User: A site that mixes charged, polar and greasy side chains asks a binder to cover the greasy ones without leaving buried charges unpaired. How does an antibody Fv approach such a site on the DUF2384 domain-containing protein from Acetobacter?

Target: MNDNQIIPSGYTLYRRTMNGILSDVVAHLSATDDNTAWREVAKLNGAKPTSGILRSLKTAYQIMPVYEETRPFSEMPDV

Starting Fv: VH: QVQLVQSGAELKKPGASVKLSCKASGYTFTSYDISWVKQATGQGLEWIGEILPSDDEVYYNEKFKGRATLTADKSTSTAYMELRSLRSEDSAVYFCARVDDSDSMDIWGTGTTVTVSS VL: DIQMTQSPSSLSASVGDRVTITCKASDHFLILYAWYQQKPGQAPRLLISGASTLETGVPSRFSGSGTGKDYTLTISSLQPEDFATYYCQQNMKIPDTFGGGTKVEIK

The two are predicted to dock like this:
Amino acid sequence: MNDNQIIPSGYTLYRRTMNGILSDVVAHLSATDDNTAWREVAKLNGAKPTSGILRSLKTAYQIMPVYEETRPFSEMPDV
Amino acid sequence: QVQLVQSGAELKKPGASVKLSCKASGYTFTSYDISWVKQATGQGLEWIGEILPSDDEVYYNEKFKGRATLTADKSTSTAYMELRSLRSEDSAVYFCARVDDSDSMDIWGTGTTVTVSS
Amino acid sequence: DIQMTQSPSSLSASVGDRVTITCKASDHFLILYAWYQQKPGQAPRLLISGASTLETGVPSRFSGSGTGKDYTLTISSLQPEDFATYYCQQNMKIPDTFGGGTKVEIK
């Protein structure tokens, strides 16, 4: 397996505040990568996923990857 | 020079359809979205929708969804807007516009006047 | 849909006057703003993008500013060629929406 095998199980969406402090959770996103997550944020806002709009959304939101943790790494299957 | 050249005026009867063209030149057609905007005589501006020529993805104003169809022909660098089931309130000038990196309409077509009369 | 309330609907001013046009969005969360100028018989022309970015070729007497849902277009010293109707636009949320326009008449 290579270094990119750990994939997010989803993302948590936060609203940025004036001071850069994150708000409460706005939504949970089902995307498994950043680009797809931001397109999902655009859809939640009723917006087109165009480069200008995504750039603007990134000034107002933060996404954080979520990794499903089912057990310690030493207990993972040998696959 | 970057230009959007639109087809000529149209006179239609209620219930007919019209297909307007918008030919782009002076830039890479597939690199920019094309929006369509309606302006009735003496009225403001109303957004109809937007097409991404590179993948034909279209976004519609719900008011026009079902009656408006946006298409693009990459081989001729031409965008099209078809409006079906025409009625008198569809009489307007219809603009196409290039959408820039800030989602603003930086280059506008010349406009096509559509007149719908009984 | 986001309503864009533009005021005034019309105004008359003299050459050299400072003119301010306002635009208010019905929702203030993350609205992208643009300003357009339209002269009779012509297509609109982009003046300002991103609330305050002046487009190439637009005279520096034009400026845009604002925060939240309240935005302004300012003409610092009105010129005869500025006789036109001005529109604001939000282009963040589908459908894109425009203000009702402000007709500027030169005395």

Model: Structures and outcomes here are computed rather than measured, with each mutation judged by a predicted score for the interface. Numbering is sequential along each chain; binder residues carry VH or VL, and unmarked residues are the target's.

The site is a loop, G46 to T50, with its flanking helices. Initially, VH E50 and VL D96 form salt bridges with K48, VH D101 and VH D103 make hydrogen bonds around T50 to R55, and VL side chains cover a hydrophobic stretch from I53 to Y61.

User: What does VH D103W + VL M92S do?

Model: It is far inferior to the start by the score. In CDR-H3, VH D103 hydrogen-bonds to T50 and the I53 backbone, while VL M92 in CDR-L3 rests against I53. The variant has no reliable placement. Tryptophan cannot accept those bonds and serine offers little hydrophobic surface, so either could be responsible.

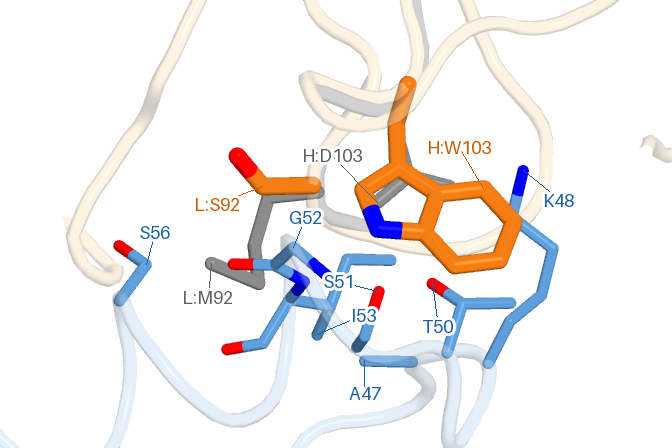
VH D103W + VL M92S laid onto the earlier pose near K48, T50 and I53, with old side chains gray, new ones orange and target residues blue. These views use one predicted model apiece and draw its polar contacts as dashes; a bond that most other predictions lack is treated as absent in the text.

User: And VH S102R + VL D96E?

Model: This pair is superior by the score and becomes the running best. VL E96 keeps the K48 salt bridge with a longer side chain. VH S102 grazes R55, whereas the arginine has no lasting contact. VH D101 loses its backbone bond to G52, and VL L30 leaves S56 and L57, so these changes do not readily explain the gain.

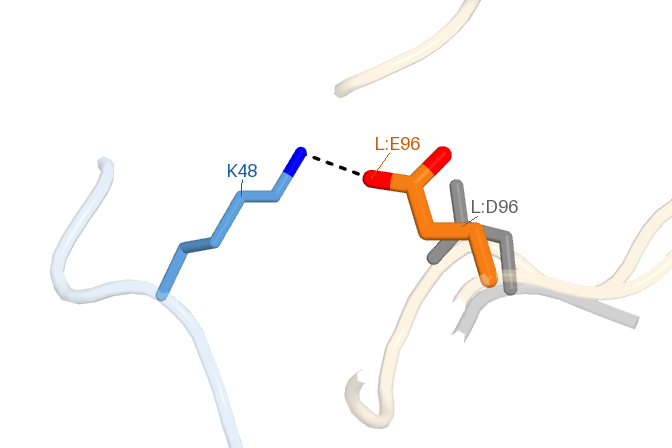
VL D96E beside K48.

User: How does VH D103N + VL K93Y fare?

Model: By the score, it is greatly inferior. In the running best, VH D103 also forms a salt bridge with K48, which neutral asparagine cannot do. Tyrosine adds bulk where VL K93 only brushes N45 and G46. No dependable pose emerges; the lost charge is a plausible cause, though not an isolated one.

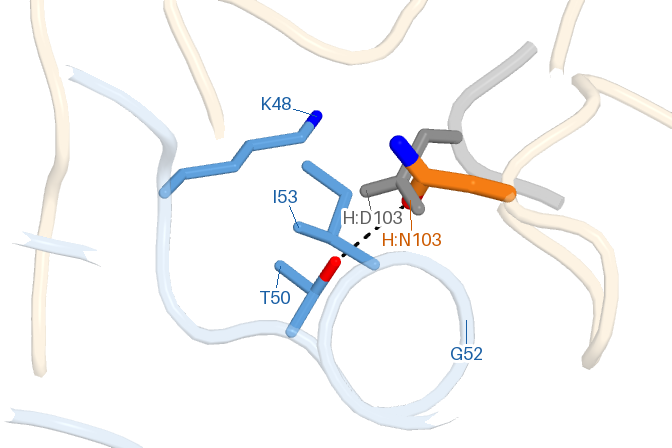
VH D103N with K48, T50, G52 and I53.

User: What about VL M92F + VL I94V + VL E96L, all in CDR-L3?

Model: The score is about level, so the running best stays. VL F92 keeps methionine's contacts with I53 and L57 and adds N45 and A47. VL V94 retains the backbone bond to G46 but stops pressing on K48, and VL L96 gives up its salt bridge. Gains and losses may cancel.

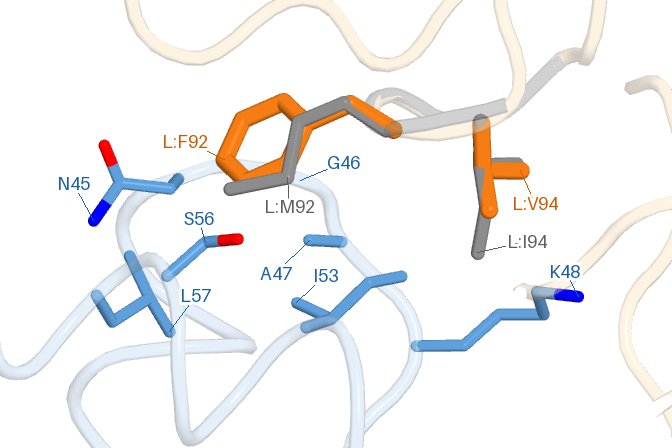
VL M92F + VL I94V amid N45 to K48, I53 and L57.

User: Does VH D103E + VL L30I + VL I94E change much?

Model: It proves far inferior by the score. The variant cannot be placed with confidence. Glutamate may overreach the bonds VH D103 makes, branching may disturb the fit of VL L30 against A60 and Y61, and VL E94 puts charge where isoleucine lies along K48.

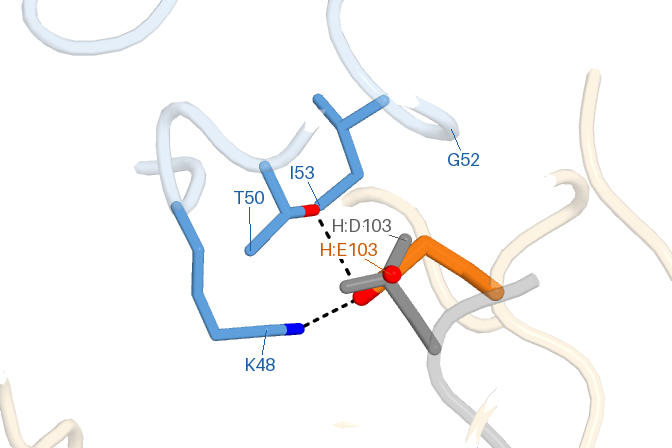
VH D103E near K48, T50 and I53.

User: What happens with VL L32P + VL K93A?

Model: The score marks it as much inferior. VL L32 only skims I53 and S56, and VL K93 skims N45 and G46, yet the prediction finds no convincing arrangement. Such light contacts explain little; proline might distort the CDR-L1 backbone.

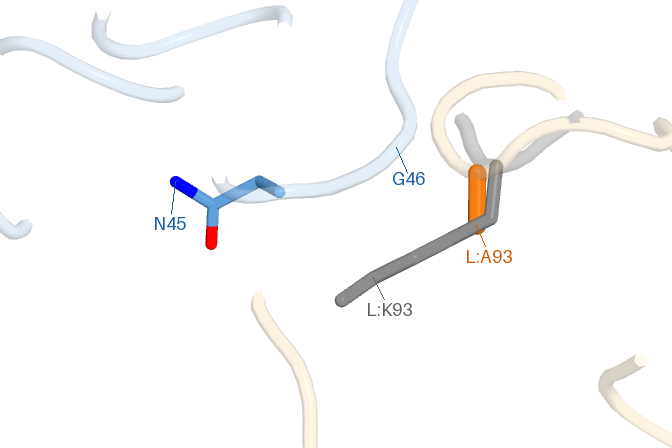
VL K93A next to N45 and G46.

User: And VH E50K + VL L32S?

Model: This round is inferior by a wide margin on the score. VH E50, in CDR-H2, pairs with K48, so lysine there would replace attraction with repulsion. That could explain why the pose becomes uncertain, although serine also removes hydrophobic bulk from VL 32 near I53.

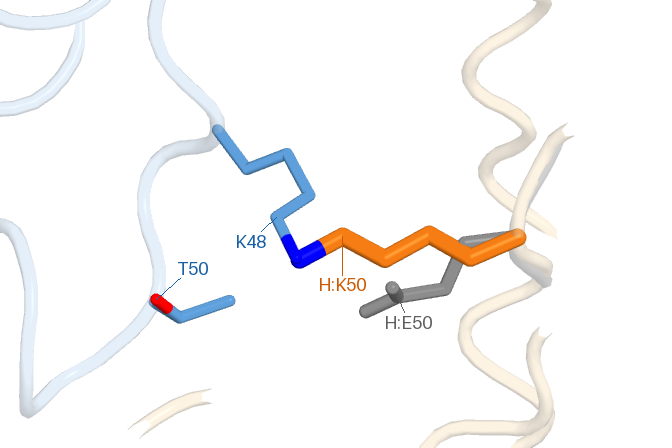
VH E50K laid onto the earlier pose, with K48 and T50.

User: How about VH E50D + VH Y59W + VL I94T?

Model: By the score, the trio is far inferior. VH D50 still pairs with K48, VH W59 covers K48 and P49 as tyrosine does, and VL T94 keeps isoleucine's contacts while adding a hydrogen bond to the G46 backbone. The contacts do not account for the drop.

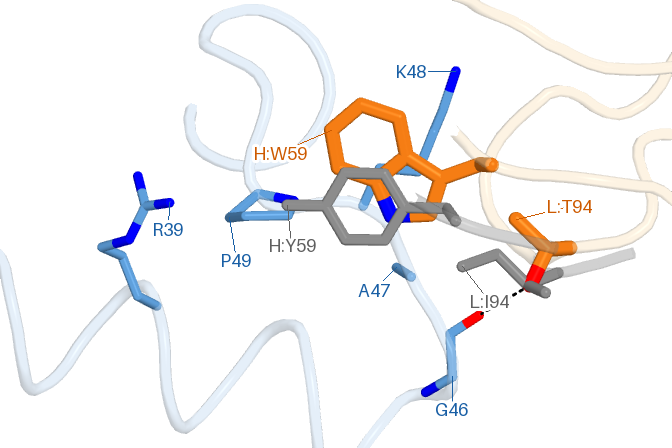
VL I94T + VH Y59W around G46, K48 and P49.

User: What comes of VL N91V + VL M92F?

Model: It is superior by the score, and both mutations carry forward. VL F92 again spreads beyond I53 and L57 to N45 and A47, this time with VL I94 and VL E96 intact. VL V91 lightly meets K48 as well as I53, and VL L30 regains S56 and L57. Broader hydrophobic coverage may help, but neither mutation is tested alone.

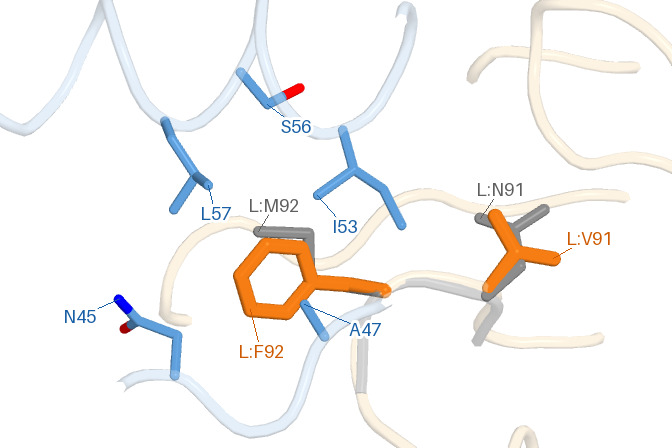
VL M92F + VL N91V with N45, A47, I53 and L57.

User: And VH D101H + VL F29T + VL F92G?

Model: Against the new running best, it is sharply inferior by the score. VH H101 loses aspartate's hydrogen bond with R55, and VL T29 abandons R15, A60 and Y61. Glycine at VL 92 leaves only glancing contacts where the ring covers N45, A47, I53 and L57. VL L30 also loses A60. The combined loss of contact probably matters.

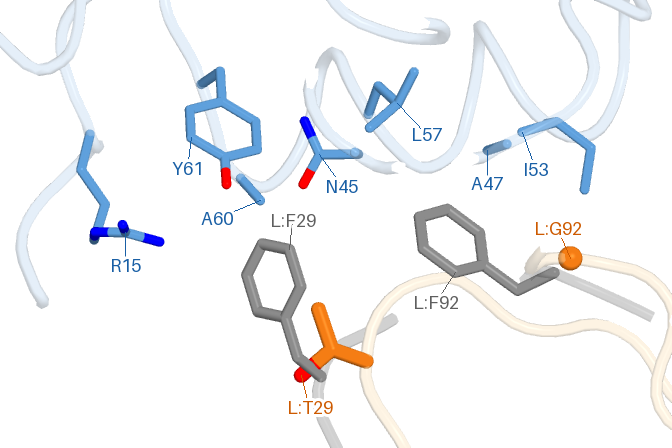
VL F92G + VL F29T with R15, N45, I53, L57 and Y61.

User: What does VL Y33L + VL K93R do?

Model: The score hardly moves, and neither mutation is kept. VL 33 makes no steady contact either way. VL R93 goes beyond lysine's light touch, bonding to the N45 backbone and lying against G46. Elsewhere, VH D103 gains a bond to the I53 backbone and VL L32 meets S56, but VL F29 leaves R15, A60 and Y61, perhaps offsetting the additions.

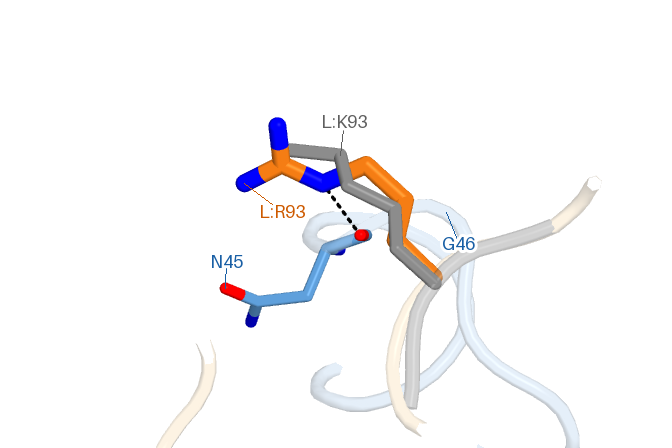
VL K93R beside N45 and G46.

User: How does VH Y59G + VL F29E + VL L30M compare?

Model: It comes out far inferior by the score. Glycine strips away the VH Y59 ring covering K48 and P49. In CDR-L1, glutamate puts charge near A60 and Y61, and flexible methionine replaces the leucine against S56, L57 and A60. With no trustworthy pose, their effects cannot be separated.

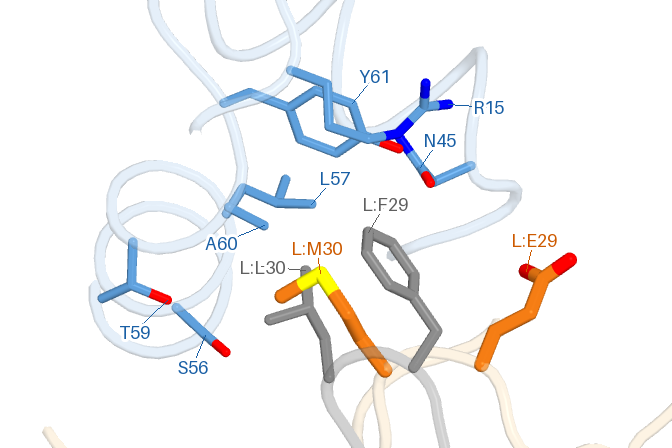
VL L30M + VL F29E near R15, L57, A60 and Y61.

User: What about VH D100N + VL F29I + VL Y33L?

Model: Superior by the score, this becomes the running best. VH 100 and VL 33 have no steady target contact before or after, and VL I29 drops the ring's contacts with R15, A60 and Y61. Meanwhile, VH D103 bonds to the I53 backbone, VL L32 reaches S56 and VL K93 settles against N45. The benefit may be indirect, through loop positioning.

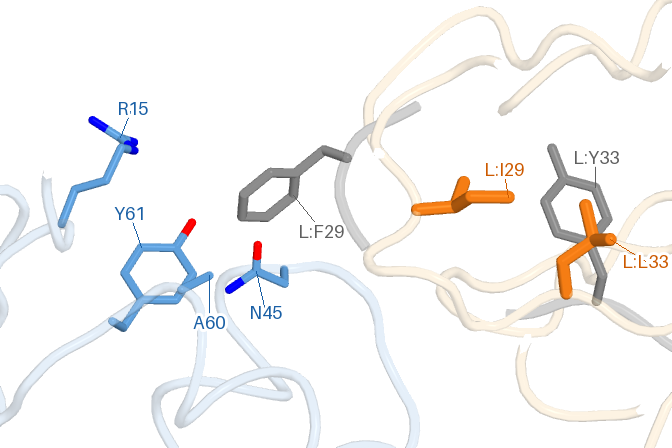
VL F29I + VL Y33L with R15, N45, A60 and Y61.

User: And VL E55D + VL I94V?

Model: It is essentially tied by the score and is not adopted. VL 55, in CDR-L2, makes no lasting contact with either acid. VL V94 keeps the backbone bond to G46 while losing the contact with K48, suggesting that isoleucine's extra carbon contributes little.

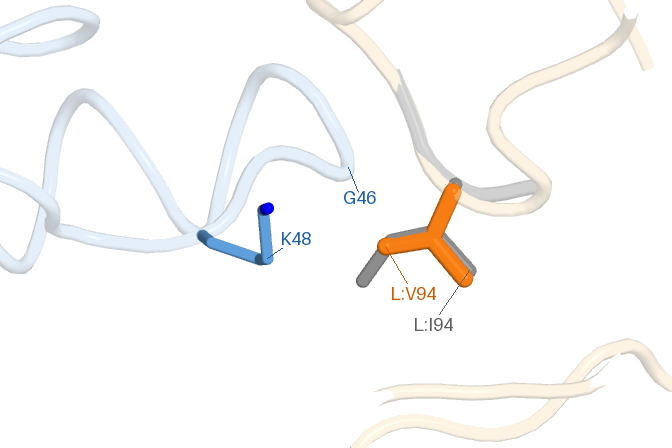
VL I94V beside G46 and K48.

User: What does VH D56G + VH D103G + VL I94V give?

Model: A design far inferior by the score. VH G103 loses the K48 salt bridge and all contact with T50 and I53, though VH D101 regains its backbone bond to G52. VH 56 has no steady contact in either form, and VL I94V again keeps the G46 bond, having been tolerated before. Losing VH D103 is therefore the likeliest cause.

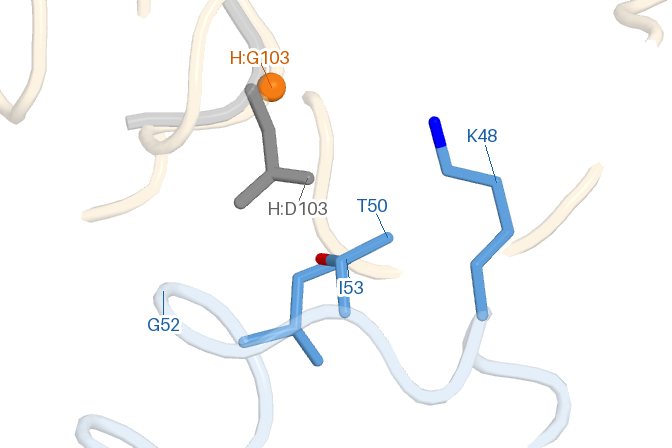
VH D103G with K48, T50, G52 and I53.

User: Which design is best overall?

Model: The one carrying VH D100N + VH S102R + VL F29I + VL Y33L + VL N91V + VL M92F + VL D96E. It is far superior to the start by the score, with a confidently predicted interface.

Final Fv: VH: QVQLVQSGAELKKPGASVKLSCKASGYTFTSYDISWVKQATGQGLEWIGEILPSDDEVYYNEKFKGRATLTADKSTSTAYMELRSLRSEDSAVYFCARVNDRDSMDIWGTGTTVTVSS VL: DIQMTQSPSSLSASVGDRVTITCKASDHILILLAWYQQKPGQAPRLLISGASTLETGVPSRFSGSGTGKDYTLTISSLQPEDFATYYCQQVFKIPETFGGGTKVEIK

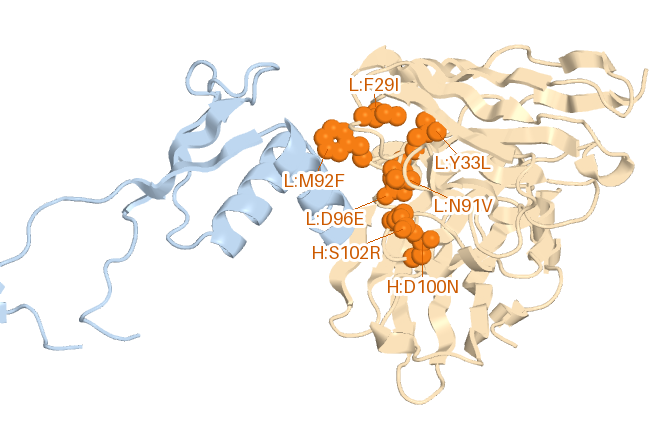
The final complex, with the target pale blue, the binder pale orange and side chains differing from the start as orange spheres.

User: What does this target want from a binder?

Model: The predictions favor acids around K48: glutamate at VH 50 and VL 96, and especially aspartate at VH 103, which also bonds to T50 and the I53 backbone. Every variant replacing VH D103 falls steeply, though always alongside other mutations. The VL 96 acid appears more negotiable.

They also favor nonpolar cover: VH Y59 over K48 and P49, VL F92 across N45, A47, I53 and L57, and leucines at VL 30 and VL 32 along the helix. Isoleucine or valine suits VL 94, whose backbone bonds to G46, while the ring at VL 29 seems dispensable.

The predictions caution against positive charge at VH 50, polar residues at VL 94, proline or serine at VL 32, and very small side chains at VH 59 or VL 92, although each warning rests on combined mutations.